Researcher: The target is a DUF1330 domain-containing protein from Burkholderiales: MAAYAIGFITAHNTDWQKEYGEKMPAVFARHQGKVLAKSGAQKLEGDLQVGAMVVVVEFPTAEHAQAWYTDPEHEHLKQLRRTGADFDLILVNGI

The starting antibody Fv is: VH: QVQLQQPGAELVKPGASVKLSCKASGYTDKHAKMNWVKQRPGQGLEWIGNVYTANGDTNYNEKFKNKATLTVDTSSSTAYMQLSSLTSDDSAFYYCVRVDKRGDFYWGQGTLVTVSA VL: EIVMTQAAPSVPVTPGESVSISCRSSKSLLSDYGTIFLNWFLQRPGQSPQLLIYRLSNRFSGVPDRFSGSGSETAFTLRTSRVEAEDVGVYYCMQSHDTRPTFGSGTKLELK

Co-folded model of the target and the binder:
């Protein structure tokens, strides 16, 4: 059963973005993550706070997504991102 | 509330060096960039460089890399800019500007450097 | 280097009017993560600059709500409604997109 990581990001500076953008694709590939969307969101109804950009990533299973989230290189990249962005991340199961 | 304390004025002779201080207080975040900005009287703003307060790493505007040296003393929460080989072109206000990790900008009141024989 | 252009060096206003101040950048200020890194500062006579608007449209704490910022990736507007005497000064746009930030040349707001 596929799993979907959905992230909501607001960047406060750009200091972290080059390294993060260059290195994260390899971390996704290691865990079979596929970026399906990376854009601002159009609000159709409700009051959800979505940040400046929404990212959607598909994984083969929730276990793949968990392995991606705890990957040691990803831990470094999380710490880097946290120096200059707010980020909310949820994981949902597919049908 | 973040506050930056700078000396009001410095009178120096041509050819000398001066070291300007900027003492920061009232912040809870120890990770910031201290920027320095030049403004000649009646003129615009010119970025000189910055220093990361956590580790002392620097970035310089190429125009100033042989003029300014930026340092930080984390124990006293004080950033410094040394200006060397002073000429009348260096007469200006010099501001420190603290930029925290959330991207908020806090300006000091500036130090007026006057280079006069 | 990103060049910031403020074409109007001054804007005369009558107290109580609305006014807009324009700024352009030579390159997009949109980061890969959706934020536009354009900031506005006011320098009142005899004072250091102070932050008004950060990351395009966010008012800094304590800034009156008559100030607003808007724009695209390369064209930006600062608007203030019901201009007051304390609004007199020089307005600078500044990009924080690159490692080297750059300022516009400033637009002086003057009461007629």
């Amino acid at each position: 059963m596929a799993a979907y990581a959905i992230g909501f990001i607001t960047a406060h500076n750009t200091d972290w973005q080059k390294e993060y953008g260059e290195k994260m694709p390899a971390v996704f590939a290691r865990h079979q993550g596929k970026v399906l969307a990376k854009s601002g969101a159009q609000k159709l109804e409700g009051d959800l706070q979505v940040g400046a950009m929404v990212v959607v990533v598909e994984f083969p299973t929730a276990e793949h997504a968990q392995a991606w989230y705890t990957d040691p290189e990803h831990e470094h990249l999380k710490q880097l991102r946290r120096t200059g962005a707010d980020f909310d991340l949820i994981l949902v199961n597919g049908i | 509330q973040v506050q930056l304390q700078q000396p009001g004025a410095e009178l120096v002779k041509p050819g000398a060096s001066v070291k300007l201080s900027c003492k920061a207080s009232g912040y809870t975040d120890k990770h910031a960039k201290m920027n320095w900005v030049k403004q000649r009287p009646g003129q615009g703003l010119e970025w000189i460089g910055n220093v990361y307060t956590a580790n002392g790493d620097t970035n310089y505007n190429e125009k100033f890399k042989n003029k300014a040296t930026l340092t930080v003393d984390t124990s006293s929460s004080t950033a410094y800019m040394q200006l060397s080989s002073l000429t009348s072109d260096d007469s200006a206000f010099y501001y420190c500007v603290r930029v925290d990790k959330r991207g908020d900008f806090y300006w000091g009141q500036g130090t007026l450097v006057t280079v006069s024989a | 280097e990103i060049v910031m252009t403020q074409a109007a060096p001054s804007v005369p206003v009558t107290p109580g009017e609305s006014v807009s101040i324009s700024c352009r950048s030579s390159k997009s200020l949109l980061s890969d993560y959706g934020t536009i890194f354009l900031n506005w500062f006011l320098q009142r006579p005899g004072q250091s600059p102070q932050l008004l608007i950060y990351r395009l449209s966010n008012r800094f704490s304590g800034v009156p709500d008559r100030f607003s910022g808007s724009g695209s990736e390369t064209a930006f507007t600062l608007r203030t409604s019901r201009v007051e005497a304390e609004d007199v000064g020089v307005y600078y746009c500044m990009q924080s997109h690159d490692t080297r930030p750059t300022f516009g040349s400033g637009t002086k707001l003057e009461l007629k």

Where does it sit?

Modeller: Mainly over the target loop H12 to D15, the helical W16, Q17 and Y20, and the strand residues I9, A11, K38 and M53. Antibody residues carry H: or L: for heavy or light chain, numbered sequentially along each, and target residues have no prefix. Every structure and outcome here is a prediction, with no measured affinity behind it.

Researcher: The first round is R to K at position H:102, in CDR-H3, where the arginine forms a salt bridge with D86. What happens?

Modeller: The substitution is predicted to be neutral. Lysine loses the bridge and only grazes H12, so that ion pair seems to contribute little. The starting design remains the current lead.

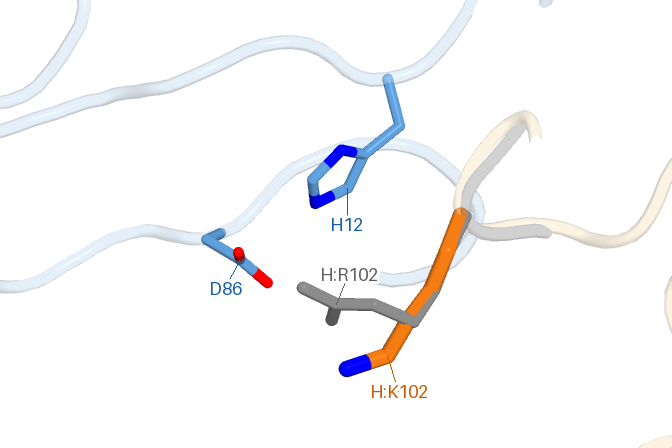
R to K at position H:102 beside H12 and D86, with the old side chain gray, the new one orange and target residues blue. The close-ups each come from a single predicted structure, whose polar contacts are dashed; the text counts only contacts that most of the models share.

Researcher: And D to N at position L:32? This CDR-L1 aspartate brushes Q17, K38 and M53.

Modeller: Predicted affinity falls, so it is dropped. Asparagine makes a backbone hydrogen bond with K38, but removing a negative charge near that lysine may cost more.

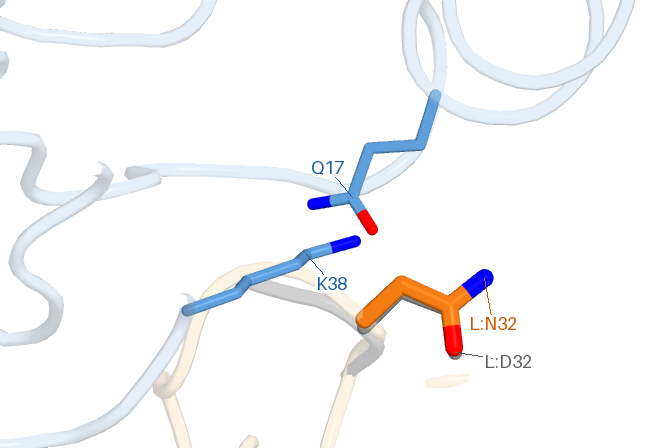
D to N at position L:32, with Q17 and K38.

Researcher: Suppose both substitutions come together with P to Y at position L:101, a CDR-L3 proline with no stable target contact.

Modeller: The combination ranks level with the current lead and is not kept. H:K102 grazes H12, L:N32 brushes the aspartate's old neighbours, and L:Y101 finds no lasting partner. The contacts don't explain why the earlier penalty disappears, which makes the charge argument tentative.

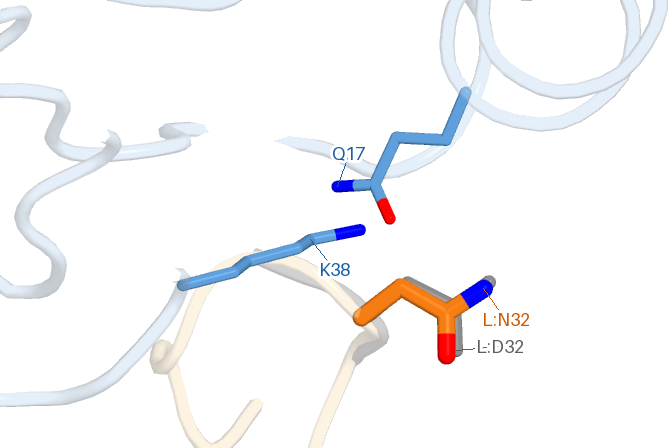
D to N at position L:32 in the combined design, with Q17 and K38.

Researcher: What about T to W at position L:35, where threonine hydrogen-bonds to the backbone of A11?

Modeller: That is expected to be a much weaker binder, and it is discarded. The complex cannot be placed reliably. Plausibly, an indole is too bulky so close to the target's backbone.

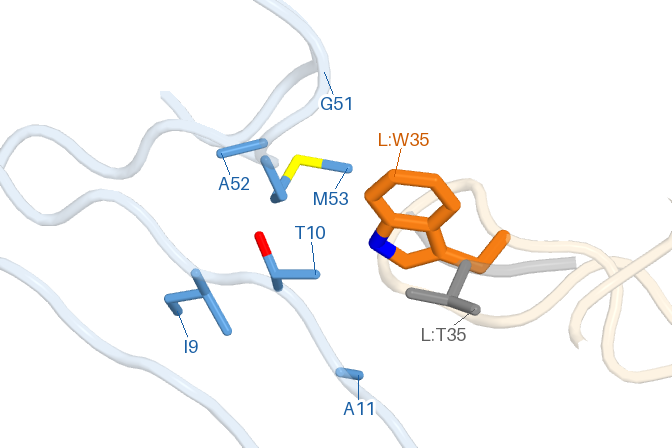
T to W at position L:35, with I9, T10, A11, A52 and M53.

Researcher: Next is Y to W at position L:33. The tyrosine lies against I9, W16, Q17, Y20, K38 and M53.

Modeller: It ranks lower, so tyrosine stays. Tryptophan keeps most of those neighbours but loses M53, suggesting that the larger ring fits this largely hydrophobic pocket less well.

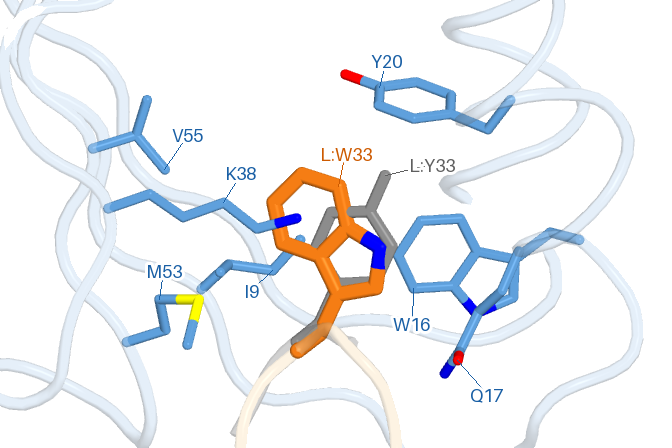
Y to W at position L:33, with I9, W16, Q17, Y20, K38 and M53.

Researcher: How about T to V at position H:53 with S to D at position L:31? The threonine has no regular target contact, and the serine skims T14 and Q17.

Modeller: Predicted affinity rises, and the pair enters the current lead. L:D31 rests against Q17 and hydrogen-bonds to it, as a carboxylate can with an amide. H:V53 makes no steady contact, and L:T35 loses its bond to A11. The aspartate offers the visible explanation, but neither substitution is tested alone.

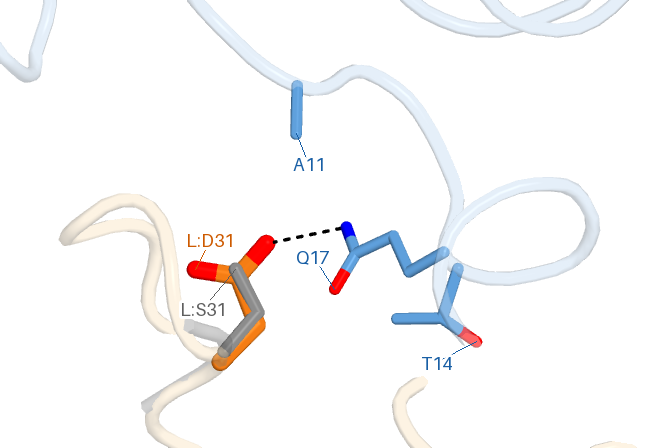
S to D at position L:31, with A11, T14 and Q17.

Researcher: L:F37 covers A11, H12, N13 and T14. What does F to L at position L:37 do?

Modeller: It is predicted to be deleterious and is left behind. Leucine holds only H12, although L:R55 gains contact with T10. A broad, flat ring probably spans this stretch better than a branched chain.

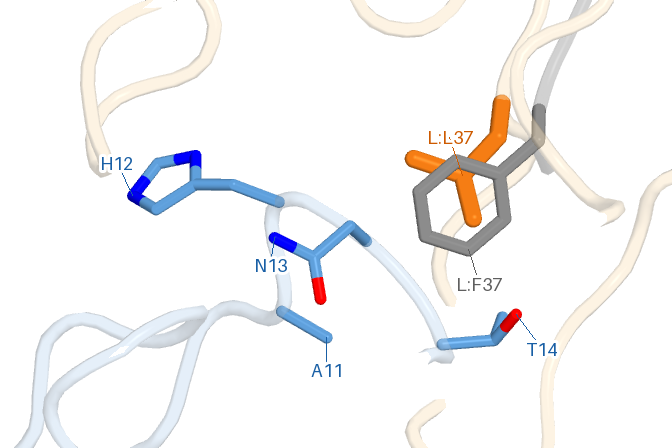
F to L at position L:37, with A11, H12, N13 and T14.

Researcher: Now D to K at position L:31, the Q17 partner, with Y to F at position L:33, which in the current lead contacts I9, W16, Q17, K38 and M53.

Modeller: This ranks far lower, with no trustworthy binding geometry, and both are rejected. The charge reversal could disrupt the Q17 bond, or the missing hydroxyl could matter. This round cannot separate them.

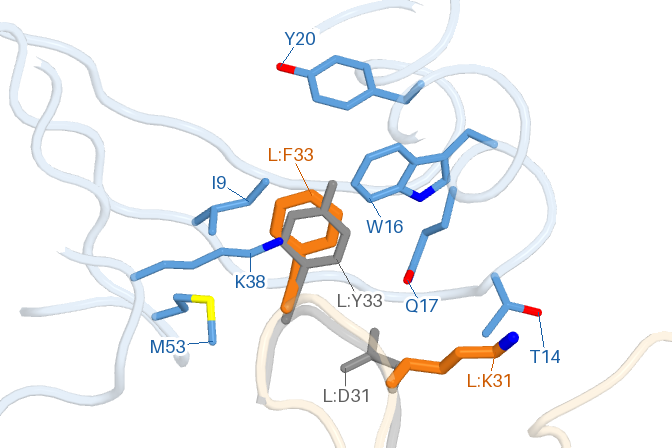
Y to F at position L:33 and D to K at position L:31, with I9, T14, W16, Q17, Y20, K38 and M53.

Researcher: What of Y to L at position L:33 with F to I at position L:37, replacing the pocket ring and the ring over A11 to T14?

Modeller: Predicted affinity falls steeply, and the current lead stands. The arrangement of the complex is again uncertain. Losing both aromatic surfaces probably removes too much packing, though their shares are unknown.

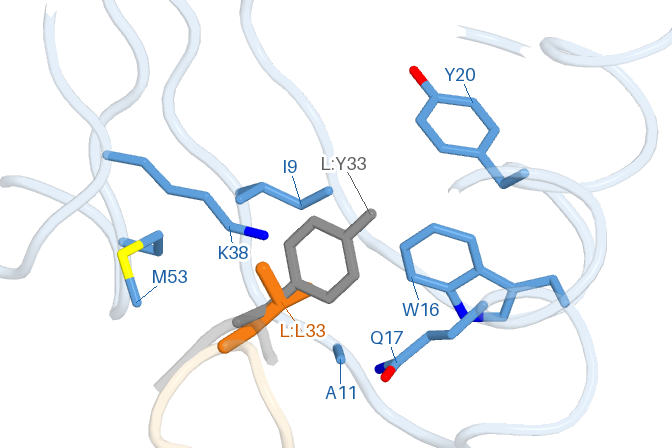
Y to L at position L:33, with I9, A11, W16, Q17, Y20, K38 and M53.

Researcher: Take R to L at position H:102. The arginine now has a backbone hydrogen bond with H12 as well as its D86 bridge.

Modeller: The ranking is essentially unchanged, and arginine is retained. Leucine just brushes H12. H:K101 picks up a backbone hydrogen bond with H12, while L:R55 loses its own bond to that residue. With lysine and leucine both tolerated, the D86 bridge looks dispensable.

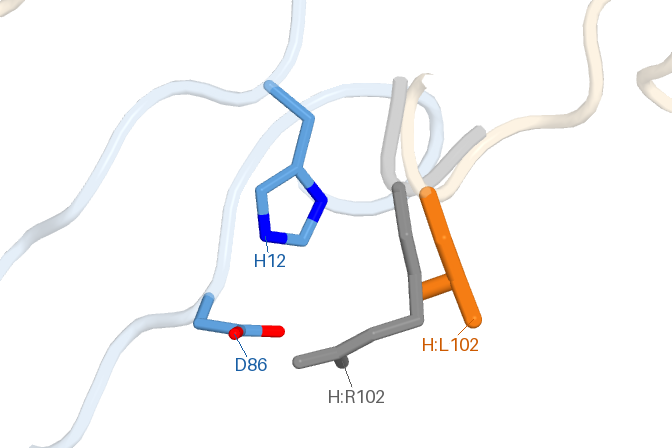
R to L at position H:102, with H12 and D86.

Researcher: And Y to L at position L:33 alone, in the pocket between I9, W16, Q17, K38 and M53?

Modeller: A far weaker binder is expected, so it is set aside. Leucine reaches only I9 and W16, and a new backbone hydrogen bond between L:D32 and K38 does not compensate. Hydrophobicity alone seems insufficient without the ring's size and shape.

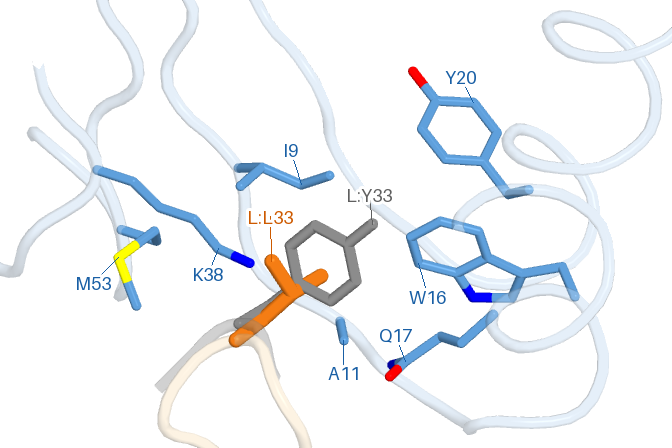
The lone Y to L at position L:33, with I9, A11, W16, Q17, Y20, K38 and M53.

Researcher: This round combines K to H at position H:33, Y to N at position H:52 and the pocket's Y to F at position L:33. H:K33 forms a salt bridge with D15, and H:Y52 hydrogen-bonds to it.

Modeller: The set is predicted to be strongly deleterious, and none of it is kept. H:H33 hardly reaches D15 and H:N52 loses steady contact, whereas L:F33 preserves the tyrosine's packing. That points toward D15 losing its partners, but phenylalanine is not cleared, since both designs containing it rank far lower.

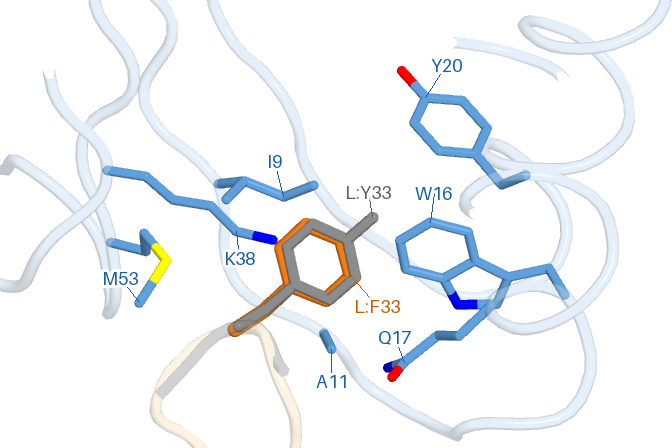
Y to F at position L:33, with I9, A11, W16, Q17, Y20, K38 and M53.

Researcher: Then Y to T at position H:52, the D15 partner, with R to E at position L:55? That CDR-L2 arginine lies against H12 and hydrogen-bonds to it.

Modeller: The pair ranks lower and is not adopted. Glutamate keeps both interactions with H12, which can donate or accept hydrogen bonds, and L:T35 regains its A11 bond. Threonine seems too short for D15, a likely cause, though the charge reversal may contribute.

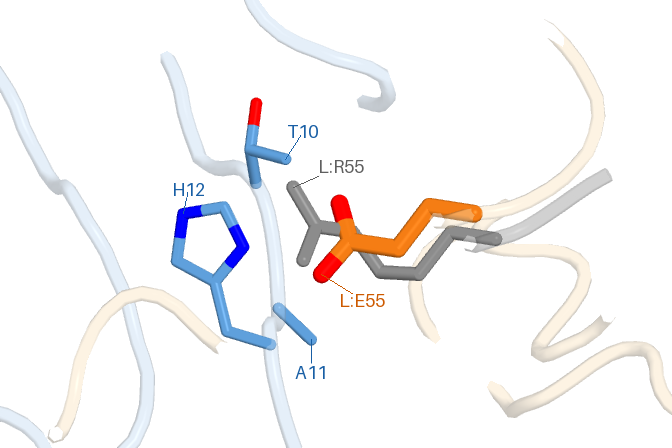
R to E at position L:55, with T10, A11 and H12.

Researcher: What about G to L at position L:34, where glycine makes only faint contact with A52 and M53?

Modeller: This is expected to be a stronger binder and becomes the current lead. Leucine settles against S39 and M53, while L:Y33 gives up contact with K38. The added side chain probably buries strand surface that glycine leaves uncovered.

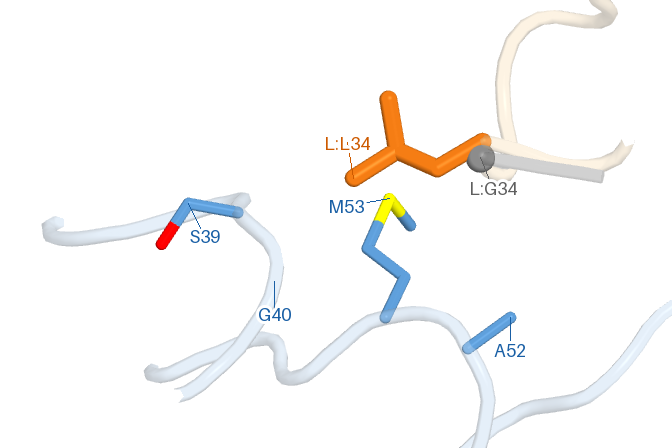
G to L at position L:34, with S39, G40, A52 and M53.

Researcher: In CDR-L3, take H to F at position L:97, T to K at position L:99 and P to Y at position L:101. The histidine has a backbone hydrogen bond with T14, and the others have no consistent target contact.

Modeller: Together they are predicted to be beneficial, and all join the current lead. L:F97 keeps the backbone bond and adds packing against T14, while L:K99 and L:Y101 find no stable partners. A nonpolar ring suits threonine's methyl group, but its contribution is not isolated.

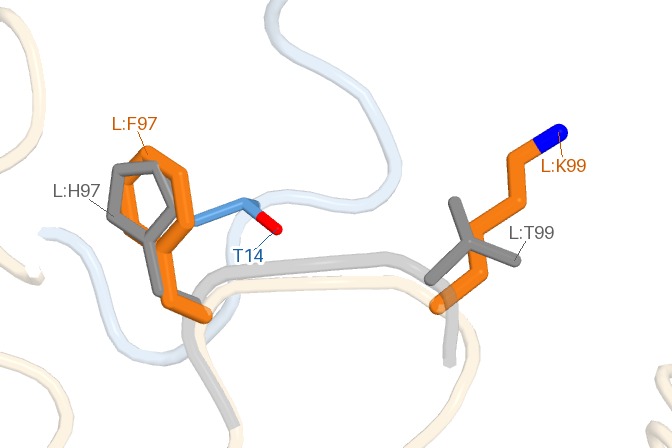
H to F at position L:97 and T to K at position L:99, with T14.

Researcher: How do Y to I at position H:52, Y to L at position L:33 and R to W at position L:55 fare? The old residues respectively bond to and rest on D15, contact I9, W16, Q17 and M53, and bond to and rest on H12.

Modeller: Predicted affinity drops sharply, leaving the current lead in place. H:I52 loses D15, L:L33 touches I9, A11, W16 and M53 but misses Q17, and L:W55 packs against H12 without a hydrogen bond. L:K99 gains contact with D15. The leucine is a strong suspect from its earlier solo result, and the lost hydrogen bonds may add to the cost.

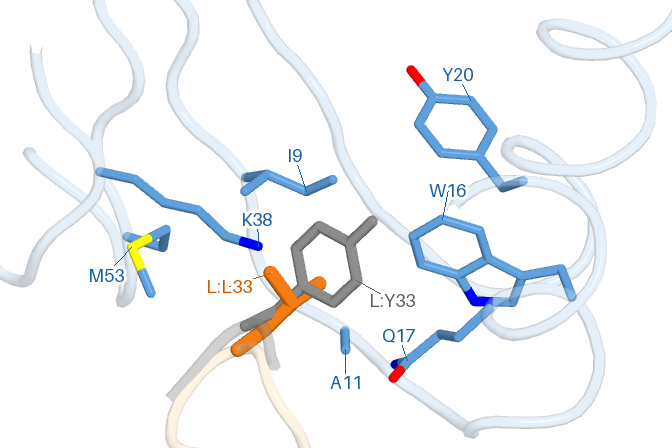
Y to L at position L:33 in this combination, with I9, A11, W16, Q17, Y20, K38 and M53.

Researcher: Which design is best overall?

Modeller: The one carrying H:V53, L:D31, L:L34, L:F97, L:K99 and L:Y101. It ranks far higher than the start, with a confidently predicted interface that also places H:H31 against T83.

Its sequence is: VH: QVQLQQPGAELVKPGASVKLSCKASGYTDKHAKMNWVKQRPGQGLEWIGNVYVANGDTNYNEKFKNKATLTVDTSSSTAYMQLSSLTSDDSAFYYCVRVDKRGDFYWGQGTLVTVSA VL: EIVMTQAAPSVPVTPGESVSISCRSSKSLLDDYLTIFLNWFLQRPGQSPQLLIYRLSNRFSGVPDRFSGSGSETAFTLRTSRVEAEDVGVYYCMQSFDKRYTFGSGTKLELK

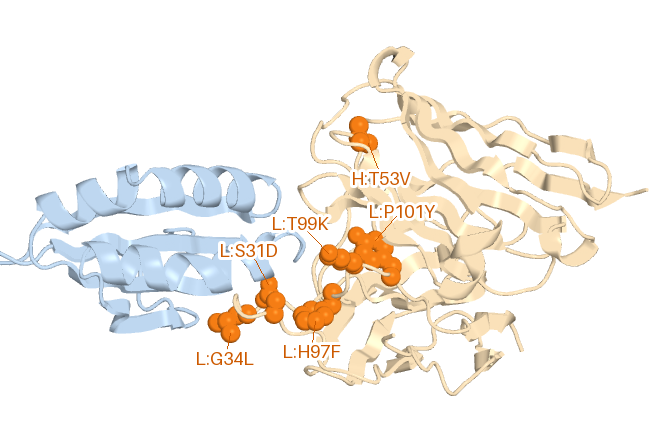
The final complex, with the target pale blue, the binder pale orange and side chains differing from the start as orange spheres.

Researcher: So what does this target want from a binder?

Modeller: The predictions favor tyrosine at L:33 against I9, W16, Q17 and M53, phenylalanine at L:37 across A11 to T14, and leucine at L:34 over S39 and M53. With evidence only from combined substitutions, they also favor H:K33 and H:Y52 as polar partners for D15, aspartate at L:31 for Q17, and phenylalanine at L:97 for T14. L:R55 supplies a hydrogen bond to H12, though its charge is never tested alone, and H:102 is tolerant.

They argue against replacing the L:33 or L:37 rings with aliphatic chains, putting tryptophan at L:33 or L:35, and stripping D15 of its partners. More tentatively, they favor keeping the negative charge at L:32.